Researcher: The target is a transcriptional regulator from Hyphomicrobiales, or possibly one domain of it, and the binder is a helical miniprotein of 73 residues.

Target sequence: MTPIARPVTDYVEKAATAWDGAAPDWIVVLAEACSKSSQSAVAKKVGYSAPTLSAVLGNAYKGNMAKVEEAVRWQLIGETVPCPQLGTMRKTECQEWQEKPYAATSSHRVAMFRACRDGCPYSRITINTEKDA

Starting binder: SMSDFEWMKELAKQAEPSLSPREQRQMADMIDYFMYGPEGPAARYYSERDLKRMARRNPYMREIYDYFMGDDD

Co-folded model of the target and the binder:
Amino acid sequence: MTPIARPVTDYVEKAATAWDGAAPDWIVVLAEACSKSSQSAVAKKVGYSAPTLSAVLGNAYKGNMAKVEEAVRWQLIGETVPCPQLGTMRKTECQEWQEKPYAATSSHRVAMFRACRDGCPYSRITINTEKDA
Amino acid sequence: SMSDFEWMKELAKQAEPSLSPREQRQMADMIDYFMYGPEGPAARYYSERDLKRMARRNPYMREIYDYFMGDDD
Repeated sequence: MTPIARPVTDYVEKAATAWDGAAPDWIVVLAEACSKSSQSAVAKKVGYSAPTLSAVLGNAYKGNMAKVEEAVRWQLIGETVPCPQLGTMRKTECQEWQEKPYAATSSHRVAMFRACRDGCPYSRITINTEKDA
Repeated sequence: SMSDFEWMKELAKQAEPSLSPREQRQMADMIDYFMYGPEGPAARYYSERDLKRMARRNPYMREIYDYFMGDDD
């Protein structure tokens, strides 16, 4: 009737073993985040489920690993880009600027709207039909 | 120390005498689900809700479910 005791979960050790000591930096960050709080809490933060993170840390995930990496880098690592207008900023802040609609509420707001659409190498905005020349 | 996969397999061995053949298959499928995640082959047949239902009916499957999903739902 008594189940075998759960393994002592060391997420960093789990990942190190599963990735044969070659865990990418984002996997190590993910494992450390799980250790600081919980696998479930980190899963919610990055927009995935606990089973997904368990499989990713175990190097057995059958889904799109690159999408998980992107979410971890956006939510946990705080990777930065050298914004041409504002200098170094977090990727999440860069994305927020890109998503803001035009508004003439300040010269700063207008400058950022233009900068993200004027050839910024980090912009994800589609410029396929840009009318200005 | 014992890996998640080895732990789940040992639980399945411990549970086997109390499981019907259908339950033995369900246990194996739950193990595969948590090994490979919701994009793995077991996820074609089982949602997380199905796994929760299975866990409610069996203490060994419940232990696996609670380990991966957390004690809070």

Where does the binder sit?

Modeller: It covers the target's N-terminal loop around Ile4, Arg6 and Pro7, helical surfaces bearing Lys14, Ser40, Pro51 and Ser54, and the loop from Ala60 to Gly63. Every structure and every effect on binding here comes from computation, not measurement.

Researcher: The first variant changes binder methionine 35 to glutamine and phenylalanine 68 to leucine. Met35, in helix 2, grazes target Ala55 and Ala60; Phe68, in helix 5, rests against target Ser54. True or false: predicted binding falls.

Modeller: True, it is predicted to bind less well. No reliable pose emerges, and neither mutation can be blamed separately. The starting sequence remains the working design.

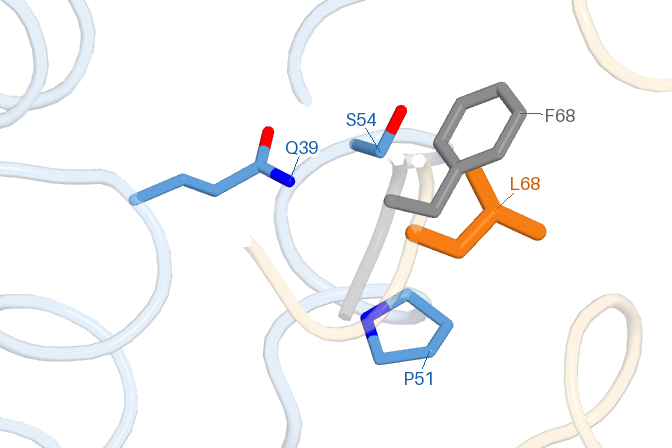
Phenylalanine 68 to leucine, with the old side chain gray, the new one orange, and target Gln39, Pro51 and Ser54 blue. In every panel, a dashed line is a polar contact in that particular model; the text follows the consensus of the predictions, so the two can differ.

Researcher: Take methionine 35 to phenylalanine, aspartate 66 to glycine and aspartate 71 to threonine. Binder Asp66, in helix 5, brushes target Arg6, with which Asp71 in the tail forms a salt bridge. Is predicted binding up, down or flat?

Modeller: Down, with an uncertain pose. Losing negative charge near Arg6 may hurt, and glycine may loosen the helix.

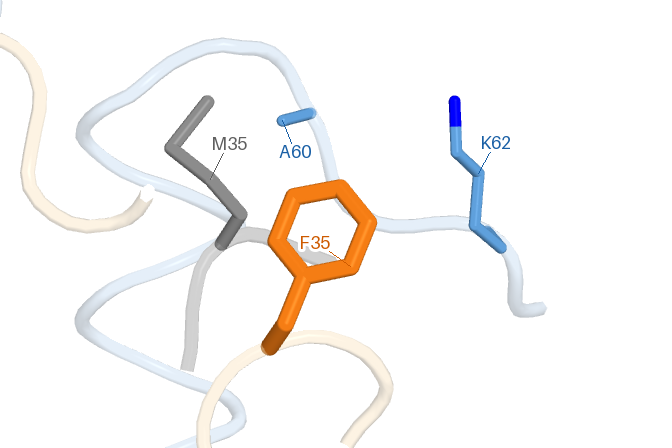
Methionine 35 to phenylalanine, with target Ala60 and Lys62.

Researcher: Is methionine 35 to isoleucine alone, at that same light contact, a predicted improvement or a regression?

Modeller: An improvement, and it becomes the working design. Ile35 still only grazes target Ala55 and Ala60, while binder Gln14 gains contact with target Pro3. The branched side chain may settle helix 2 differently, but its own contacts don't explain the gain.

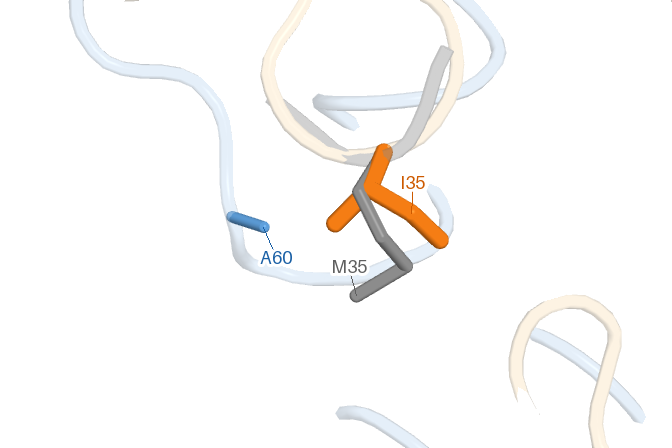
Methionine 35 to isoleucine, with target Ala60.

Researcher: Now aspartate 4 to leucine and glutamate 63 to tryptophan. Asp4, in helix 1, forms a salt bridge with target Lys14, as Glu63, in helix 5, does with target Arg6. Is the variant predicted to bind more strongly?

Modeller: No, far more weakly, and it cannot be placed reliably. Hydrophobic side chains cannot replace those charge pairs, which probably accounts for the drop.

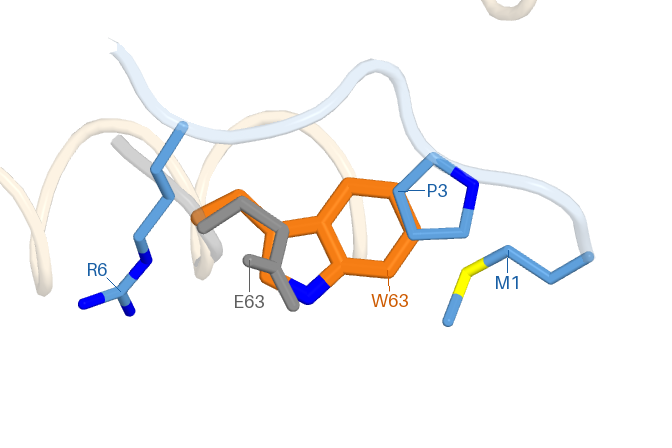
Glutamate 63 to tryptophan, overlaid on the earlier pose, with target Met1, Pro3 and Arg6.

Researcher: Consider serine 1 to glutamine and glutamate 63 to glutamine. The binder's terminal Ser1 hydrogen-bonds to target Glu13, and Glu63 pairs with Arg6. True or false: modelled binding falls short of the working design's.

Modeller: True, by a wide margin, with no dependable pose. Glutamine keeps glutamate's size without its charge, suggesting that the salt bridge matters, though the Ser1 mutation could contribute.

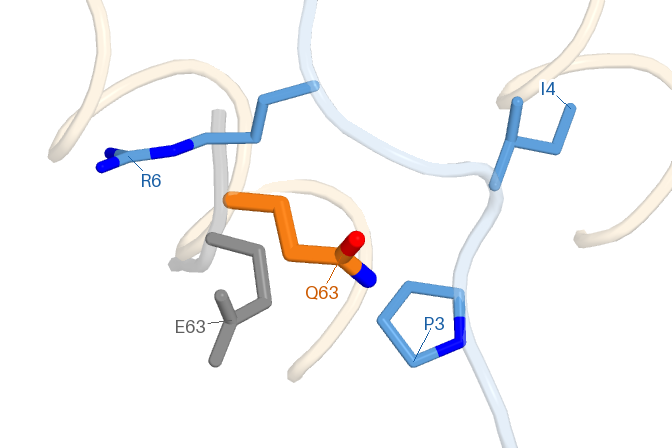
Glutamate 63 to glutamine, with target Pro3, Ile4 and Arg6.

Researcher: Next come phenylalanine 68 to serine and aspartate 73 to phenylalanine. Phe68 touches target Ser54 and hydrogen-bonds through its backbone to target Gln39; terminal Asp73 skims target Lys44. Does computed binding rise, fall or hold?

Modeller: It falls. The binder shifts, bringing its Ser68 and Asp4 against target Pro51 and breaking the salt bridge to target Lys14. Phe73 finds no lasting partner. That rearrangement may be the cost.

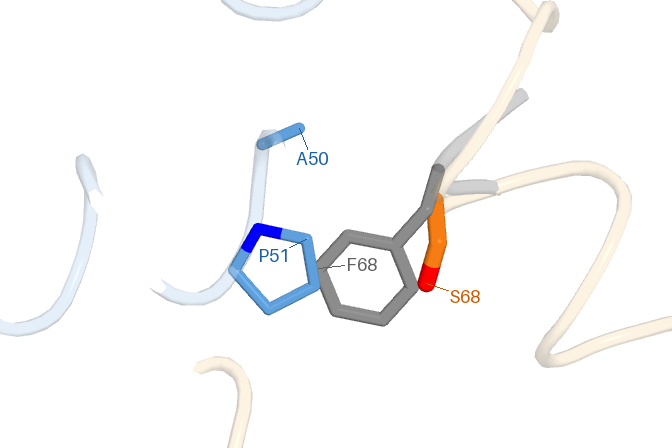
Phenylalanine 68 to serine, with the old binder overlaid on the new pose beside target Ala50 and Pro51.

Researcher: What about tryptophan 7 to tyrosine? Trp7, in helix 1, lies along target Ala5, Arg6 and Pro7 and hydrogen-bonds to the backbone of Ile4 and Ala5. Improvement or regression?

Modeller: A predicted regression. Tyr7 lies against target Ile4, Arg6 and Pro7 without those hydrogen bonds, and binder Phe68 loses touch with target Ser54. These losses seem to go uncompensated here.

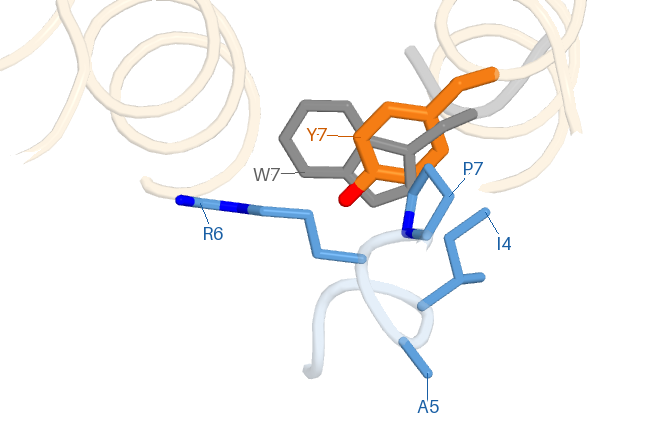
Tryptophan 7 to tyrosine, with target Ile4, Ala5, Arg6 and Pro7.

Researcher: Another variant combines proline 59 to isoleucine, tyrosine 67 to methionine and aspartate 73 to leucine. In helix 5, Pro59 touches target Met1 and Tyr67 covers target Arg6, Pro7 and Thr9; Asp73 skims Lys44. Is stronger binding expected?

Modeller: No, weaker, and the pose is unresolved. Losing the broad aromatic face of Tyr67 is a plausible cause, but that mutation is not isolated.

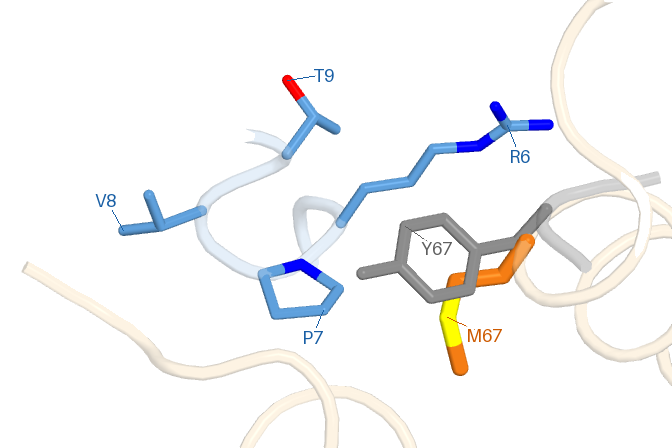
Tyrosine 67 to methionine, overlaid on the earlier pose, with target Arg6, Pro7, Val8 and Thr9.

Researcher: Then glycine 40 to tryptophan, phenylalanine 68 to methionine and glycine 70 to aspartate. Both glycines are in binder loops: Gly40 just reaches target Lys62, and Gly70 has no stable partner. Phe68 meets target Gln39 and Ser54. Is it true that predicted binding declines?

Modeller: No, it improves, and all three mutations carry forward. Trp40 leans on Lys62, and Met68 keeps the backbone bond to Gln39. Asp70 nestles among target Tyr11, Ser38 and Gln39, hydrogen-bonding to Tyr11 and the Gln39 backbone. Binder Tyr36 and Glu39 gain hydrogen bonds to target Lys62 and Tyr61, respectively. A carboxylate at 70 plausibly suits the donors around it, though the gain belongs to the combination.

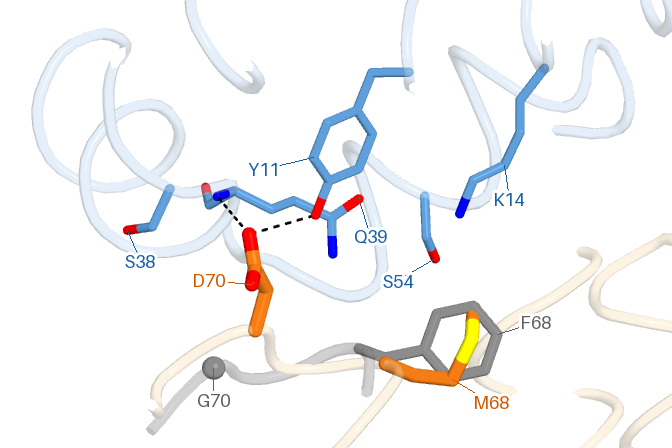
Glycine 70 to aspartate and phenylalanine 68 to methionine, with target Tyr11, Lys14, Ser38, Gln39 and Ser54.

Researcher: In helix 2, take isoleucine 35 to leucine and tyrosine 36 to methionine. Ile35 brushes target Ala55, Ala60 and Tyr61; Tyr36 rests on target Ala60 and Lys62, sharing a backbone hydrogen bond with the latter. Up, down or flat?

Modeller: Predicted binding is sharply down, with no trustworthy pose. Both replacements are hydrophobic, so shape probably matters at one or both positions.

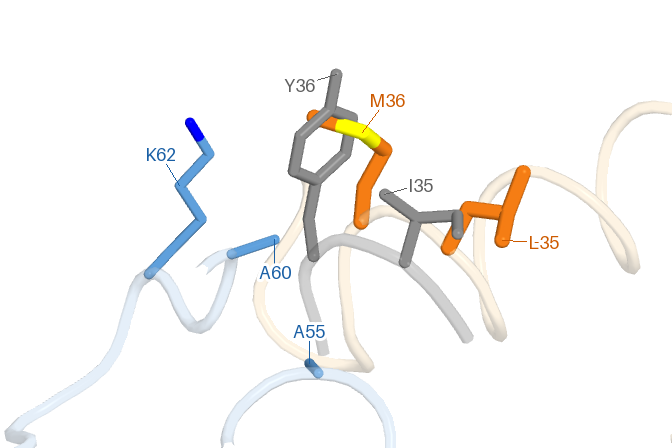
Tyrosine 36 to methionine and isoleucine 35 to leucine, with target Ala55, Ala60 and Lys62.

Researcher: Binder Glu39, in the following loop, hydrogen-bonds to target Tyr61 and lies against it and Gly63. Does glutamate 39 to asparagine improve or worsen the prediction?

Modeller: It worsens it. Asn39 hardly reaches either residue, so the shorter, neutral side chain appears unable to span the gap.

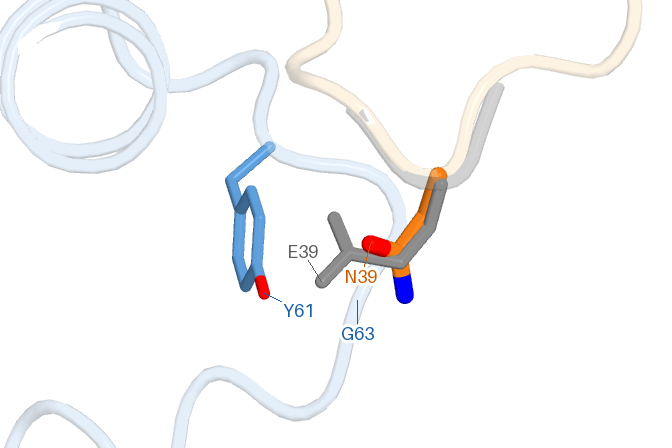
Glutamate 39 to asparagine, with target Tyr61 and Gly63.

Researcher: Its loop neighbour Pro38 sits against target Thr52. Does proline 38 to threonine give a stronger binder?

Modeller: No, a much weaker one is predicted, without a settled pose. Proline restricts the backbone and may hold this loop in a shape that fits the target.

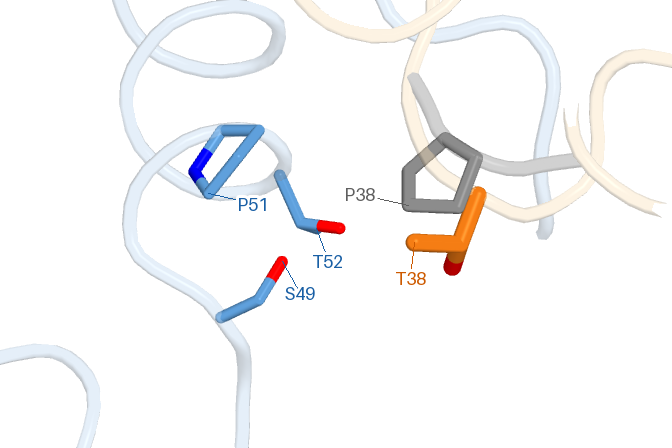
Proline 38 to threonine, with target Ser49, Pro51 and Thr52.

Researcher: In the same loop, Trp40 leans on target Lys62. True or false: changing tryptophan 40 to glycine, the starting residue, lowers predicted binding.

Modeller: False; it rises, and Gly40 returns to the working design. Glycine only skims Lys62, but binder Glu39 regains contact there while losing its hydrogen bond to Tyr61. Binder Gln14 and Asp70 gain hydrogen bonds to target Ile4 and Ser38, respectively. The bulky ring may have crowded Glu39, and the earlier gain probably comes from Met68, Asp70 or both.

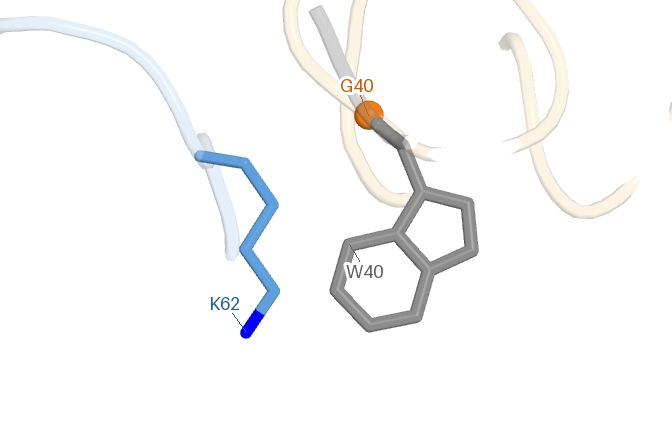
Tryptophan 40 to glycine, with target Lys62.

Researcher: Met69, in helix 5, presses on target Ala50 and Pro51, and its backbone hydrogen-bonds to target Ser40. Which way does predicted binding move with methionine 69 to leucine?

Modeller: Far down, and the placement is uncertain. Methionine's long, flexible chain may fit where branched leucine cannot.

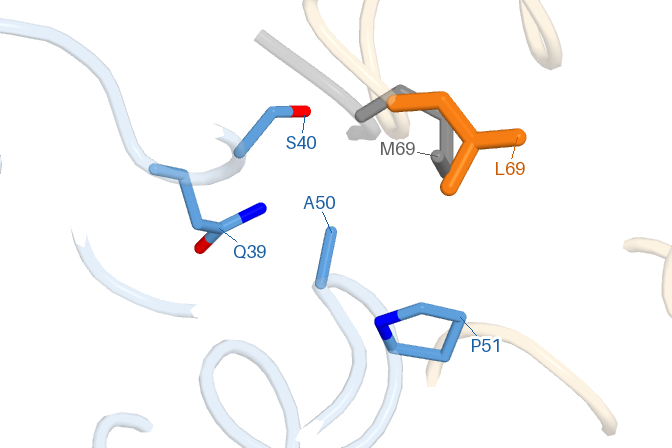
Methionine 69 to leucine, with target Gln39, Ser40, Ala50 and Pro51.

Researcher: Now glutamate 10 to aspartate, phenylalanine 34 to histidine and glutamate 48 to arginine. Glu10, in helix 1, grazes target Ile4. Phe34, in helix 2, and Glu48, in helix 4, both touch target Pro51, and the Phe34 backbone bonds to target Ser54. Improvement or regression?

Modeller: A large predicted regression, with no clear pose. A more polar ring and a reversed charge could each disturb the packing around Pro51, but the three effects cannot be separated.

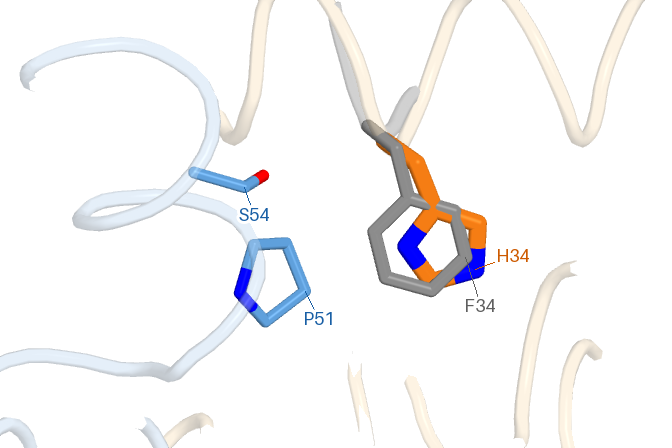
Phenylalanine 34 to histidine, overlaid on the earlier pose, with target Pro51 and Ser54.

Researcher: Binder Ile35 still brushes target Ala55, Ala60 and Tyr61. Does isoleucine 35 to glutamine strengthen modelled binding?

Modeller: No, it weakens it greatly and leaves the pose in doubt. Such light contacts don't explain this. Since isoleucine also outperforms methionine, a compact hydrophobic side chain may support the binder's own structure here.

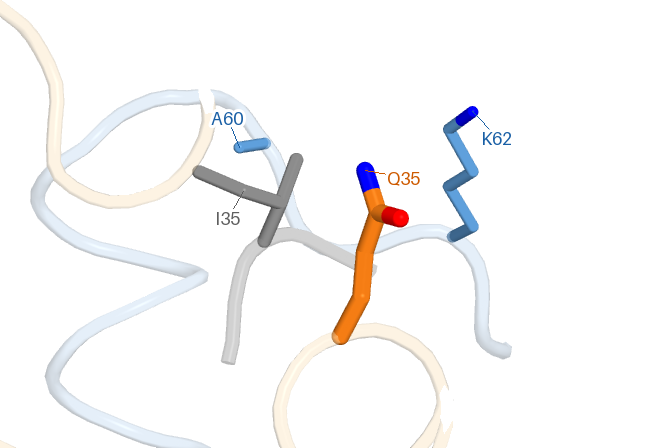
Isoleucine 35 to glutamine, with target Ala60 and Lys62.

Researcher: Take tryptophan 7 to tyrosine with proline 59 to arginine. Trp7 touches target Arg6 and Pro7 and bonds to the backbone of Ile4 and Ala5; Pro59 now has no persistent target contact. True or false: predicted binding drops.

Modeller: False; it improves, and both mutations are kept. Tyr7 lies against Ile4, Arg6 and Pro7, Arg59 reaches target Met1, and binder Tyr67 gains a hydrogen bond to target Thr9, although binder Leu11 and Gln14 lose contacts with that loop. Tyr7 alone fares worse in an earlier design, so Arg59 may compensate, or the intervening mutations may change what suits position 7.

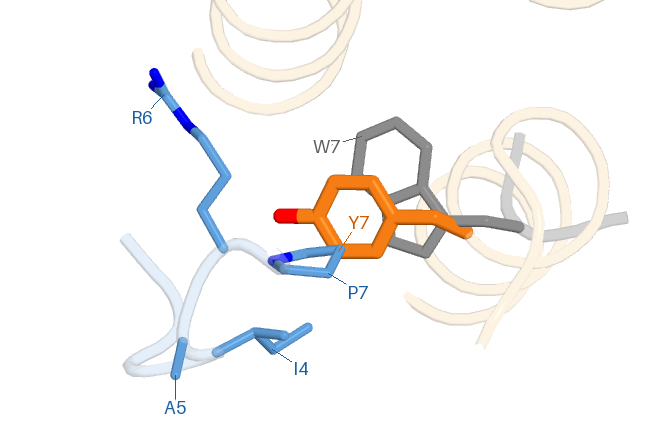
Tryptophan 7 to tyrosine, beside target Ile4, Ala5, Arg6 and Pro7.

Researcher: Which design is best overall?

Modeller: This one, carrying Tyr7, Ile35, Arg59, Met68 and Asp70. It is predicted to bind far better than the start, with a confidently modelled interface.

Final binder: SMSDFEYMKELAKQAEPSLSPREQRQMADMIDYFIYGPEGPAARYYSERDLKRMARRNRYMREIYDYMMDDDD

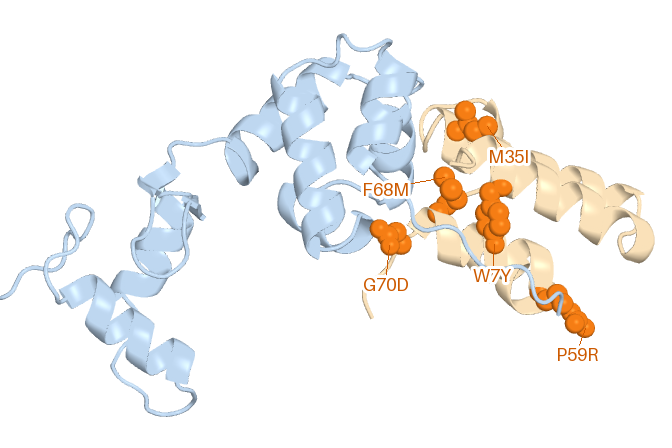
The final complex, with the target pale blue, the binder pale orange and side chains that differ from the start as orange spheres.

Researcher: What does this target want from a binder?

Modeller: Along the target's N-terminal loop, the predictions favor aromatic rings at binder positions 7 and 67, with acidic residues at 63 and 4 facing target Arg6 and Lys14. Around target Pro51, they favor nonpolar packing from Tyr33, Phe34 and especially unbranched Met69. Toward target Thr52 and the loop around Lys62, they favor compact Ile35, aromatic Tyr36, rigid Pro38, long Glu39 and small Gly40. Asp70 supplies hydrogen-bond acceptors to target Tyr11 and Gln39.

Single mutations support the choices at 35, 38, 39, 40 and 69; the rest rely on contacts or combined mutations. The predictions argue against removing the salt bridges, putting glutamine at 35, losing the proline at 38, shortening 39, adding bulk at 40, or treating hydrophobic side chains as interchangeable.